# Reading a nanobody interface, one edit at a time

The starting design is a 125-residue nanobody, modelled with all three of its binding loops (CDRs) against a largely helical patch on a helix-hairpin-helix domain-containing protein from Pseudomonadota.

Target sequence: TELRTRAKDALLTMEIAREEKVEEVSQDLRELEGVTPELLAKLADGGIHTRDDLADLAVDELVELSGLDEAAARALIIKAREHWFK

Starting nanobody: QVQLVESGGGSVQAGGSLRLSCVASGDTFSIRIYGWFRQAPGKEREGVAALLTRDRSAYYADSVKGRFTVSLDNAKNTVYLQMNSLKPEDTALYYCAAVFRPGRGLYEPEAYSYWGQGTQVTVSA

Computed backbone of the complex, before any changes:
């Protein structure tokens, strides 16, 4: 019916918009070890688009944004900060 | 705009200690990283220590690790560099630096937007 078609179109439109947000993230964030496609989408939704954006977060902020447990969030932030030590 | 003013430099014999202070004023809420740098005559400015304001994580160059400690007093907007076990090689003009947006290496001068005038540290043999 028309209602089912409109709902399908809305879902497709939302999926395309979500994918476009993920495409805006920088390559350095995409390439960071431990950043899965699911995590990348959550980061992008929260306005985290670069590795430095991630590295600047406190652990509790990343937990809130991503749903990672504290240990995983801490490890990711430490990893994100590694390029700062050159 | 941010202004940074260093103090606490001076002359000390090898093995001694000094504590440098850097008072920040202006848009200090926006500062995400403080850095300490030094420059000896005829050498390039080199990073010594960095402090992330959000979680107080501190980072040190290998040449000073274990001897220098950076800290922040938010109430006074003051960053400190405690320098212990000083060596003649530590003789330099020491600079405080700050940046609003984290970026490349913490020890690269190009990463920092605001700079103090420097305070001289001289360590005699």
């Amino acid at each position: 019916t028309e209602l089912r078609t409109r709902a399908k179109d809305a879902l497709l439109t939302m999926e395309i918009a979500r994918e476009e947000k993920v495409e805006e993230v920088s390559q350095d964030l995409r390439e960071l070890e431990g950043v899965t496609p699911e995590l990348l989408a959550k980061l992008a939704d929260g306005g985290i688009h670069t590795r430095d954006d991630l590295a600047d977060l406190a652990v509790d902020e990343l937990v809130e944004l991503s749903g990672l447990d504290e240990a995983a969030a801490r490890a990711l932030i430490i990893k994100a900060r590694e390029h700062w030590f050159k | 705009q941010v202004q940074l003013v260093e103090s606490g430099g001076g002359s000390v014999q090898a093995g001694g200690s000094l504590r440098l202070s850097c008072v920040a004023s202006g848009d200090t809420f926006s500062i995400r990283i403080y850095g300490w740098f030094r420059q000896a005559p005829g050498k390039e400015r080199e990073g010594v220590a960095a402090l992330l304001t959000r979680d107080r994580s501190a980072y040190y160059a290998d040449s000073v690790k274990g001897r220098f400690t950076v800290s922040l007093d938010n109430a006074k907007n003051t960053v400190y560099l405690q320098m212990n076990s000083l060596k003649p090689e530590d003789t330099a003009l020491y600079y405080c630096a700050a940046v609003f947006r984290p970026g490349r290496g913490l020890y690269e001068p190009e990463a920092y937007s605001y700079w103090g005038q420097g305070t001289q540290v001289t360590v005699s043999a």

All structures and effects described here are computed, not measured. Residues are numbered sequentially along each chain, without an antibody numbering scheme.

Part of the interface is charged. The binder's Arg32 in CDR1 forms a salt bridge with target Asp56, and Arg54 in CDR2 pairs with target Asp56 and Glu61. Also in CDR2, Asp55 and Ser57 meet target Arg81 with a salt bridge and a hydrogen bond.

The rest is mostly packing. The binder's Leu52 lies against target Arg81 and Trp84, and its Tyr59 against target Phe85. In CDR3, Pro102 rests on target Asp56 and Trp84, while Leu106 meets that tryptophan with both side chain and backbone.

Each new design is built on the best design so far and compared with it. Edits always refer to the binder.

## Around the target's Asp56 and Asp52

Predicted affinity following p.Arg32His turns out lower. The binder's Arg32 has a salt bridge to target Asp56, whereas the histidine design cannot be placed with confidence. Histidine is shorter and mostly neutral, so it may be a poor partner for the aspartate. The starting design stays.

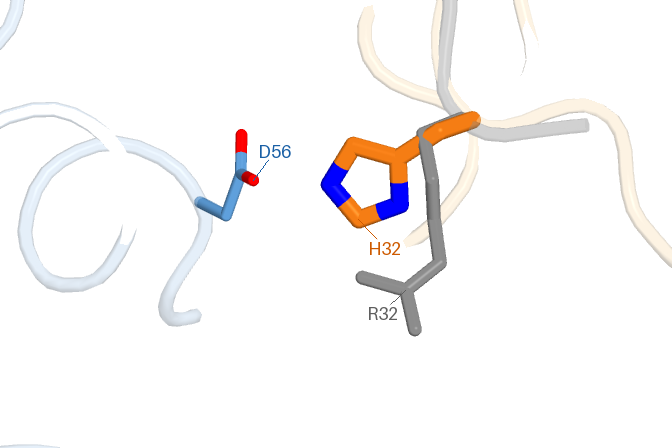
The p.Arg32His edit beside target Asp56, with the old side chain in gray, the new one in orange and the target in blue. Here and below, any dashes link polar atoms that lie close in one sampled model; the text counts only contacts that most of the models share.

The next design carries p.Arg104Gly, and its predicted affinity rises. Arginine and glycine alike only graze target Asp52 and Trp84. Elsewhere, the binder's Asp55 gains packing against target Ala58, and its Tyr59 gains a hydrogen bond to target Arg81. Shedding a long, underused side chain may let the loops settle differently. This becomes the best design so far.

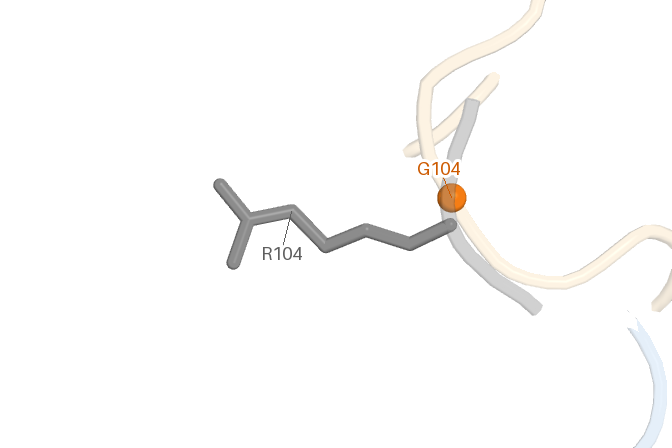
The p.Arg104Gly edit, with no target residue near enough to draw.

With p.Arg54Tyr and p.Gly105Asn, the binder's modelled affinity falls. Arg54 packs against target Asp56 and bridges to both Asp56 and Glu61, while Gly105 just brushes target Trp84. The edited design has no reliable placement. Losing a positive charge beside two acids is a plausible cause, but the edits are not separated here, and neither is kept.

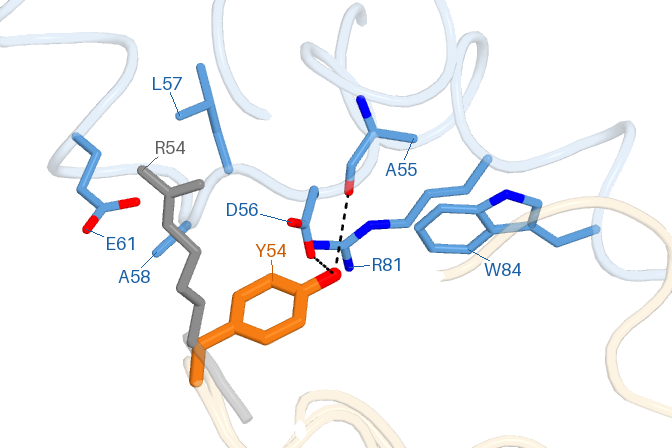
The p.Arg54Tyr edit among target residues including Asp56, Glu61 and Arg81.

On its own, p.Arg54Ser makes for a worse predicted binder, and is dropped. Serine has neither the charge nor the length to reproduce arginine's bridges to target Asp56 and Glu61, and the pose becomes uncertain. A small replacement now fares poorly as well as a bulky one, which suggests that the arginine itself matters.

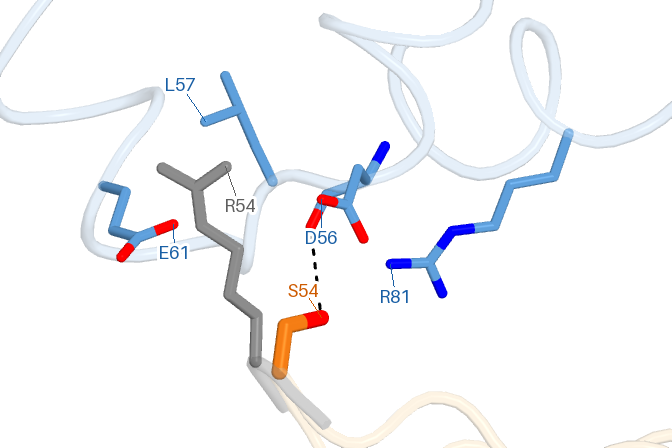
The p.Arg54Ser edit with target Asp56, Leu57, Glu61 and Arg81.

## Polar partners of Arg81, Asp56 and Asp52

Predicted affinity following p.Tyr59Phe and p.Gly104Leu turns out far lower, with no dependable pose. The binder's Tyr59 hydrogen-bonds to target Arg81 and packs on Phe85, and phenylalanine keeps the ring without the hydroxyl. Leucine puts bulk back at 104, where glycine scarcely meets the target. Either edit could be responsible, and both are discarded.

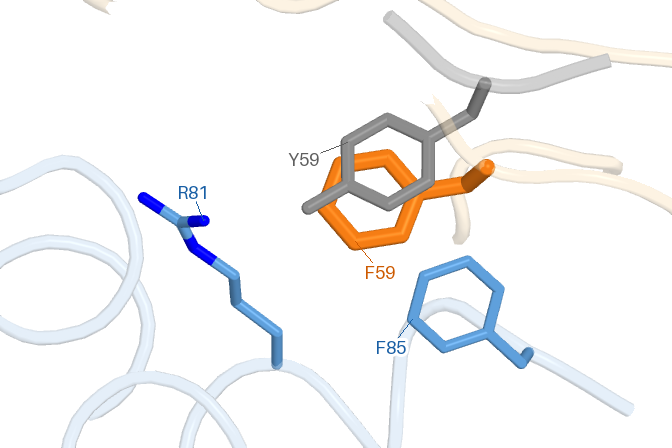
The p.Tyr59Phe edit next to target Arg81 and Phe85.

Another design combines p.Arg32Ser and p.Ser57Asp, and its predicted affinity holds about steady. At binder position 32, a salt bridge and packing with target Asp56 give way to a hydrogen bond. At 57, a hydrogen bond to target Arg81 becomes a salt bridge. The binder's Arg54 also stops packing on Asp56. Gains and losses may cancel, and the best design so far is unchanged.

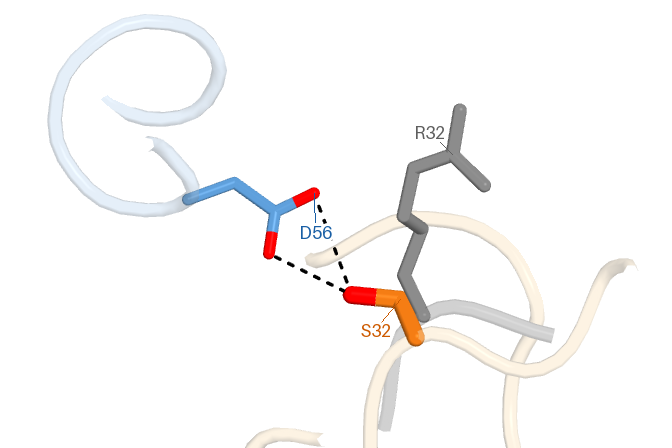
The p.Arg32Ser edit beside target Asp56.

With p.Gly103Asn, the binder's computed affinity falls, so glycine stays for the next design. Both residues make only glancing contact with target Asp52, and the contacts do not explain the decline.

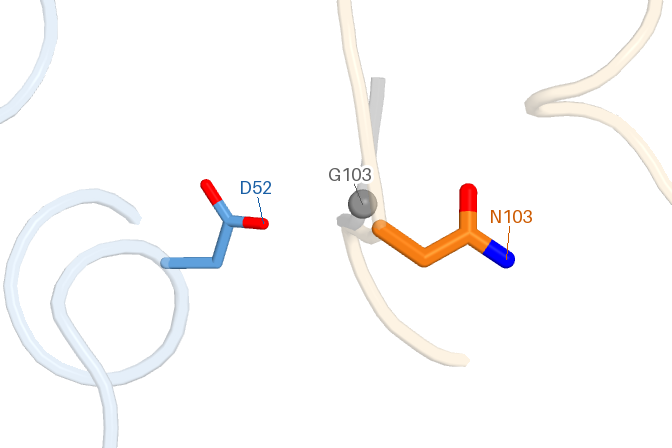
The p.Gly103Asn edit near target Asp52.

## The aromatic pair, Trp84 and Phe85

Against this target, p.Leu106Ser makes for a worse predicted binder, and is set aside. The binder's Leu106 packs on target Trp84 and Phe85 and forms a backbone-to-backbone hydrogen bond with Trp84. Serine could in principle keep that bond, yet no convincing pose emerges. The likely loss is leucine's nonpolar fit against the two rings.

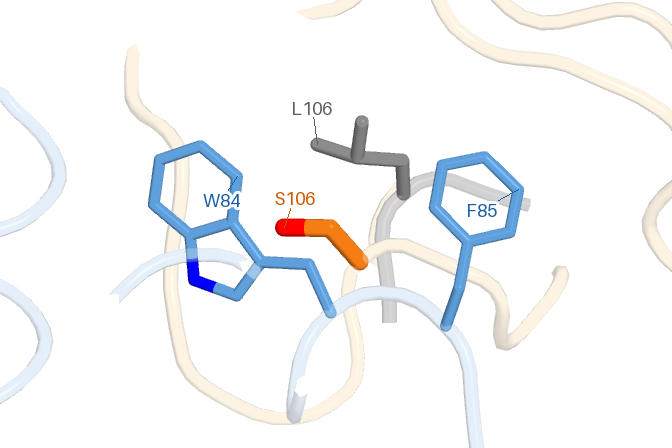
The p.Leu106Ser edit against target Trp84 and Phe85.

Predicted affinity following p.Asp55Glu and p.Tyr59Gly turns out far higher. Glutamate, one carbon longer than aspartate, keeps the salt bridge to target Arg81 but not the packing on Ala58. Glycine gives up tyrosine's hydrogen bond to Arg81 and barely reaches target Phe85.

The wider interface shifts too. The binder's Leu52 now packs on Phe85, and its Gly104 makes a backbone hydrogen bond to target Asp52. Against that, binder Arg54 loses its Glu61 bridge and Asp56 packing, binder Ser57 loses its bond to Arg81, and binder Arg32 comes close to the like-charged Arg81. A longer acid and a vacated ring site may together allow a better seating, though neither edit can be credited alone. Both carry forward.

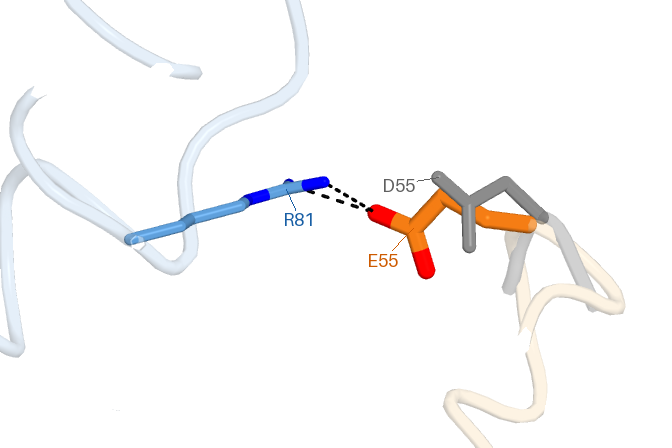
The p.Asp55Glu edit with target Arg81, showing the old binder laid onto the new pose.

The binder next takes p.Pro102Leu and p.Tyr107Ile, and its expected affinity falls sharply. Pro102 sits against target Asp56 and Trp84, and Tyr107 against target Phe85 and Lys86. Both replacements are hydrophobic, but the complex can no longer be modelled confidently. Shape may count for more than greasiness here, since proline constrains the backbone and tyrosine offers a flat ring. Neither edit stays.

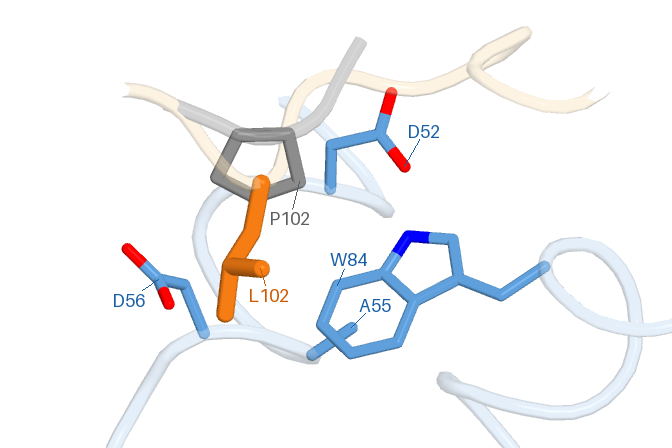
The p.Pro102Leu edit near target Asp52, Ala55, Asp56 and Trp84, with the variant laid onto the earlier design's pose.

With p.Gly105Pro and p.Tyr107Glu, predicted affinity drops steeply and the placement is unresolved. The binder's Gly105 only skims target His83 and Trp84, but proline restricts the backbone right beside Leu106. Glutamate might suit target Lys86, yet it removes the ring that lies on Phe85. Either could be costly, and the pair is rejected.

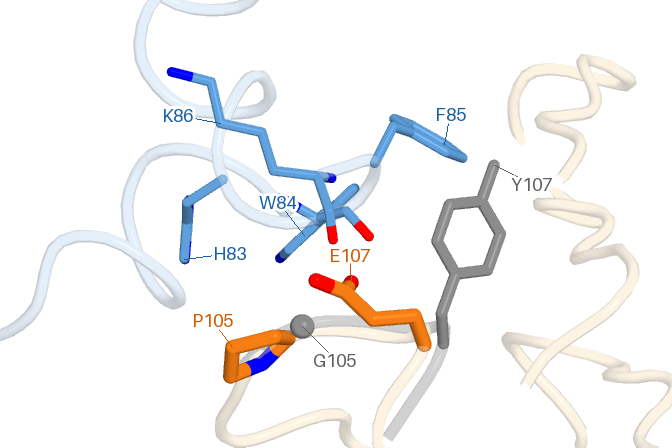
The p.Tyr107Glu and p.Gly105Pro edits beside target His83, Trp84, Phe85 and Lys86, with the variant laid onto the earlier design's pose.

## The rim of the interface

Together, p.Arg56Asn and p.Gly103Asn make for a better predicted binder, and both are kept. Binder position 56 has no steady target contact before or after, and position 103 still just grazes target Asp52, so the contacts offer no explanation. Earlier, p.Gly103Asn alone lowered predicted affinity. It is tempting to credit p.Arg56Asn, but that edit is never tried alone, and positions 55 and 59 have changed in the meantime.

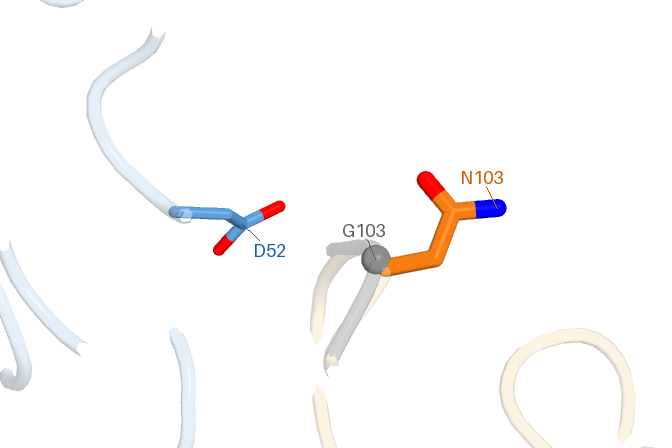
The p.Gly103Asn edit shown with target Asp52.

Predicted affinity following p.Ala50Asp and p.Tyr107Lys turns out far lower. The binder's Ala50 lies at the edge of target Phe85, and its Tyr107 packs on that ring. The edits put two charges by a nonpolar surface, which may be why no firm pose is found. Both are dropped. Every design that replaces Tyr107 fares much worse, though always with a second edit.

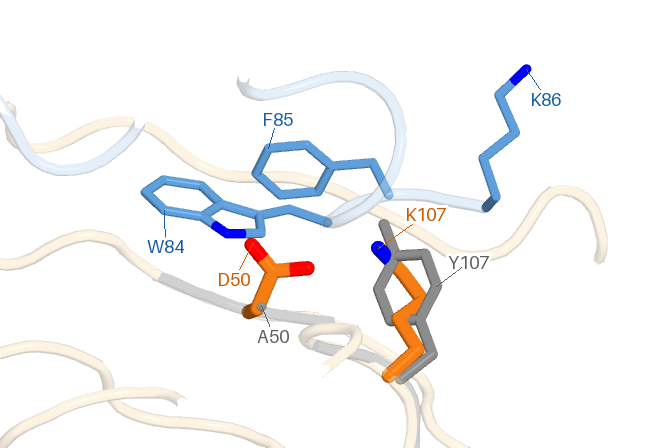
The p.Tyr107Lys and p.Ala50Asp edits near target Trp84, Phe85 and Lys86, with the variant laid onto the earlier design's pose.

## CDR3 along Asp52, Asp56 and Trp84

The edit p.Gly104Arg restores a starting residue, and modelled affinity falls. Glycine's backbone hydrogen bond to target Asp52 gives way to faint contact with Asp52 and Trp84. The binder's Arg54 switches its bridge from target Asp56 to Glu61, and its Leu52 packs on target Arg81. Glycine is now preferred over arginine in two backgrounds, perhaps because it lets the loop approach closely, and it stays.

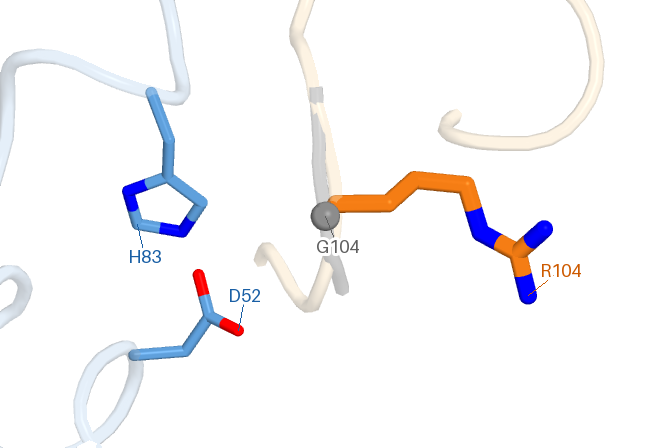
The p.Gly104Arg edit with target Asp52 and His83.

With p.Leu106Tyr, the binder's predicted affinity falls a long way. Leucine's backbone bond to target Trp84 and its packing on Trp84 and Phe85 are replaced by an uncertain pose. Taken with the serine result, this suggests a site that needs a nonpolar side chain of moderate size. Leucine remains.

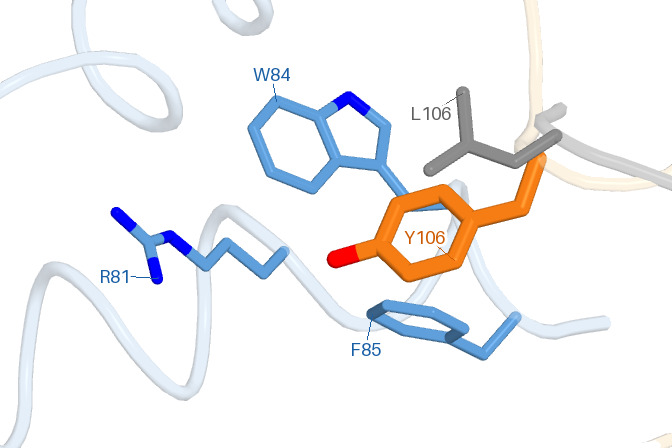
The p.Leu106Tyr edit among target Arg81, Trp84 and Phe85, with the variant laid onto the earlier design's pose.

The single edit p.Pro102Ser makes for a far worse predicted binder, and is not kept. Proline packs on target Asp56 and Trp84, while the serine design has no trustworthy placement. Proline's ring probably supplies both a compact surface for the tryptophan and a brace for CDR3, and serine offers neither.

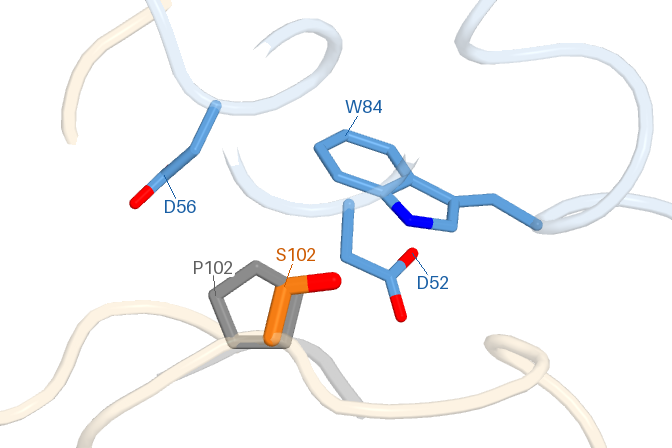
The p.Pro102Ser edit near target Asp52, Asp56 and Trp84, with the variant laid onto the earlier design's pose.

Predicted affinity following p.Gly59Ser and p.Pro102Lys turns out far lower, and the pose is again in doubt. The binder's Gly59 hardly contacts target Phe85, whereas Pro102 is packed against target Asp56 and Trp84. Lysine's charge might look suited to the aspartate, but the result fits the cost of losing proline. Serine's share is unknown, and both edits are discarded.

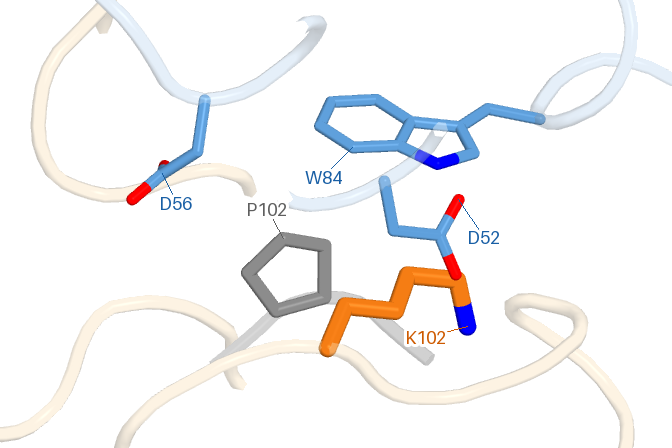
The p.Pro102Lys edit with target Asp52, Asp56 and Trp84.

Pairing p.Arg32Tyr with p.Pro102Lys also sends expected affinity far down. Tyrosine removes the binder's like-charge approach to target Arg81, but also its means of forming a salt bridge with target Asp56. Lysine again replaces the proline that rests on Asp56 and Trp84. With no clear pose, and the proline a likely culprit, this says little about tyrosine at 32. Neither edit is retained.

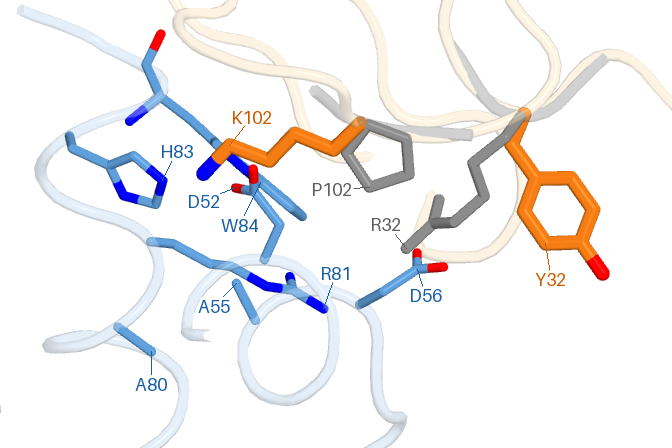
The p.Arg32Tyr and p.Pro102Lys edits among target residues including Asp56, Arg81 and Trp84, with the variant laid onto the earlier design's pose.

## What this target wants

The best design overall carries p.Asp55Glu, p.Arg56Asn, p.Tyr59Gly, p.Gly103Asn and p.Arg104Gly. It is predicted to bind far better than the starting design, and its interface is modelled with confidence.

Final nanobody: QVQLVESGGGSVQAGGSLRLSCVASGDTFSIRIYGWFRQAPGKEREGVAALLTRENSAGYADSVKGRFTVSLDNAKNTVYLQMNSLKPEDTALYYCAAVFRPNGGLYEPEAYSYWGQGTQVTVSA

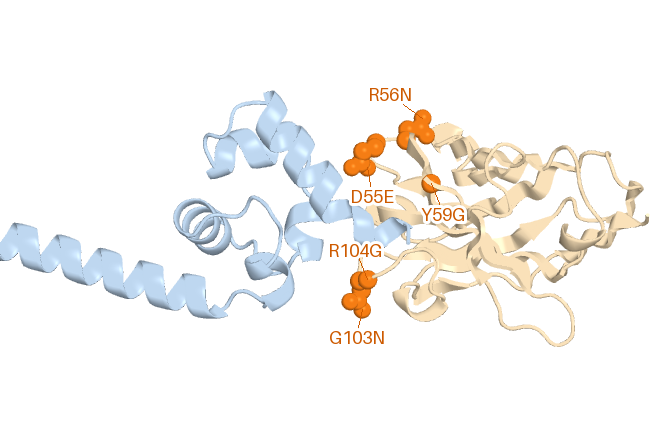
The whole final complex, with the target in pale blue, the binder in pale orange and side chains that differ from the start as orange spheres.

The predictions favor a closely fitted nonpolar surface over target Trp84 and Phe85, supplied by the binder's Leu52, Pro102, Leu106 and Tyr107. Proline at 102 and leucine at 106 have the clearest support, from single edits. The case for an aromatic ring at 107 rests on paired edits, and Leu52 is untested.

Around that surface, they favor complementary charges: binder Arg54 and Arg32 for target Asp56, binder Glu55 for target Arg81, and the untested binder Arg101 for target Asp53. Position 32 has some latitude, since serine is tolerated there alongside aspartate at 57.

They also favor glycine at binder position 104, whose backbone can bond to target Asp52, and glycine at 59 when paired with Glu55. The changes to avoid, on these predictions, are restoring a bulky side chain at 104, removing the positive charge at 54, putting charges against target Phe85, and disturbing the proline and leucine that rest on target Trp84.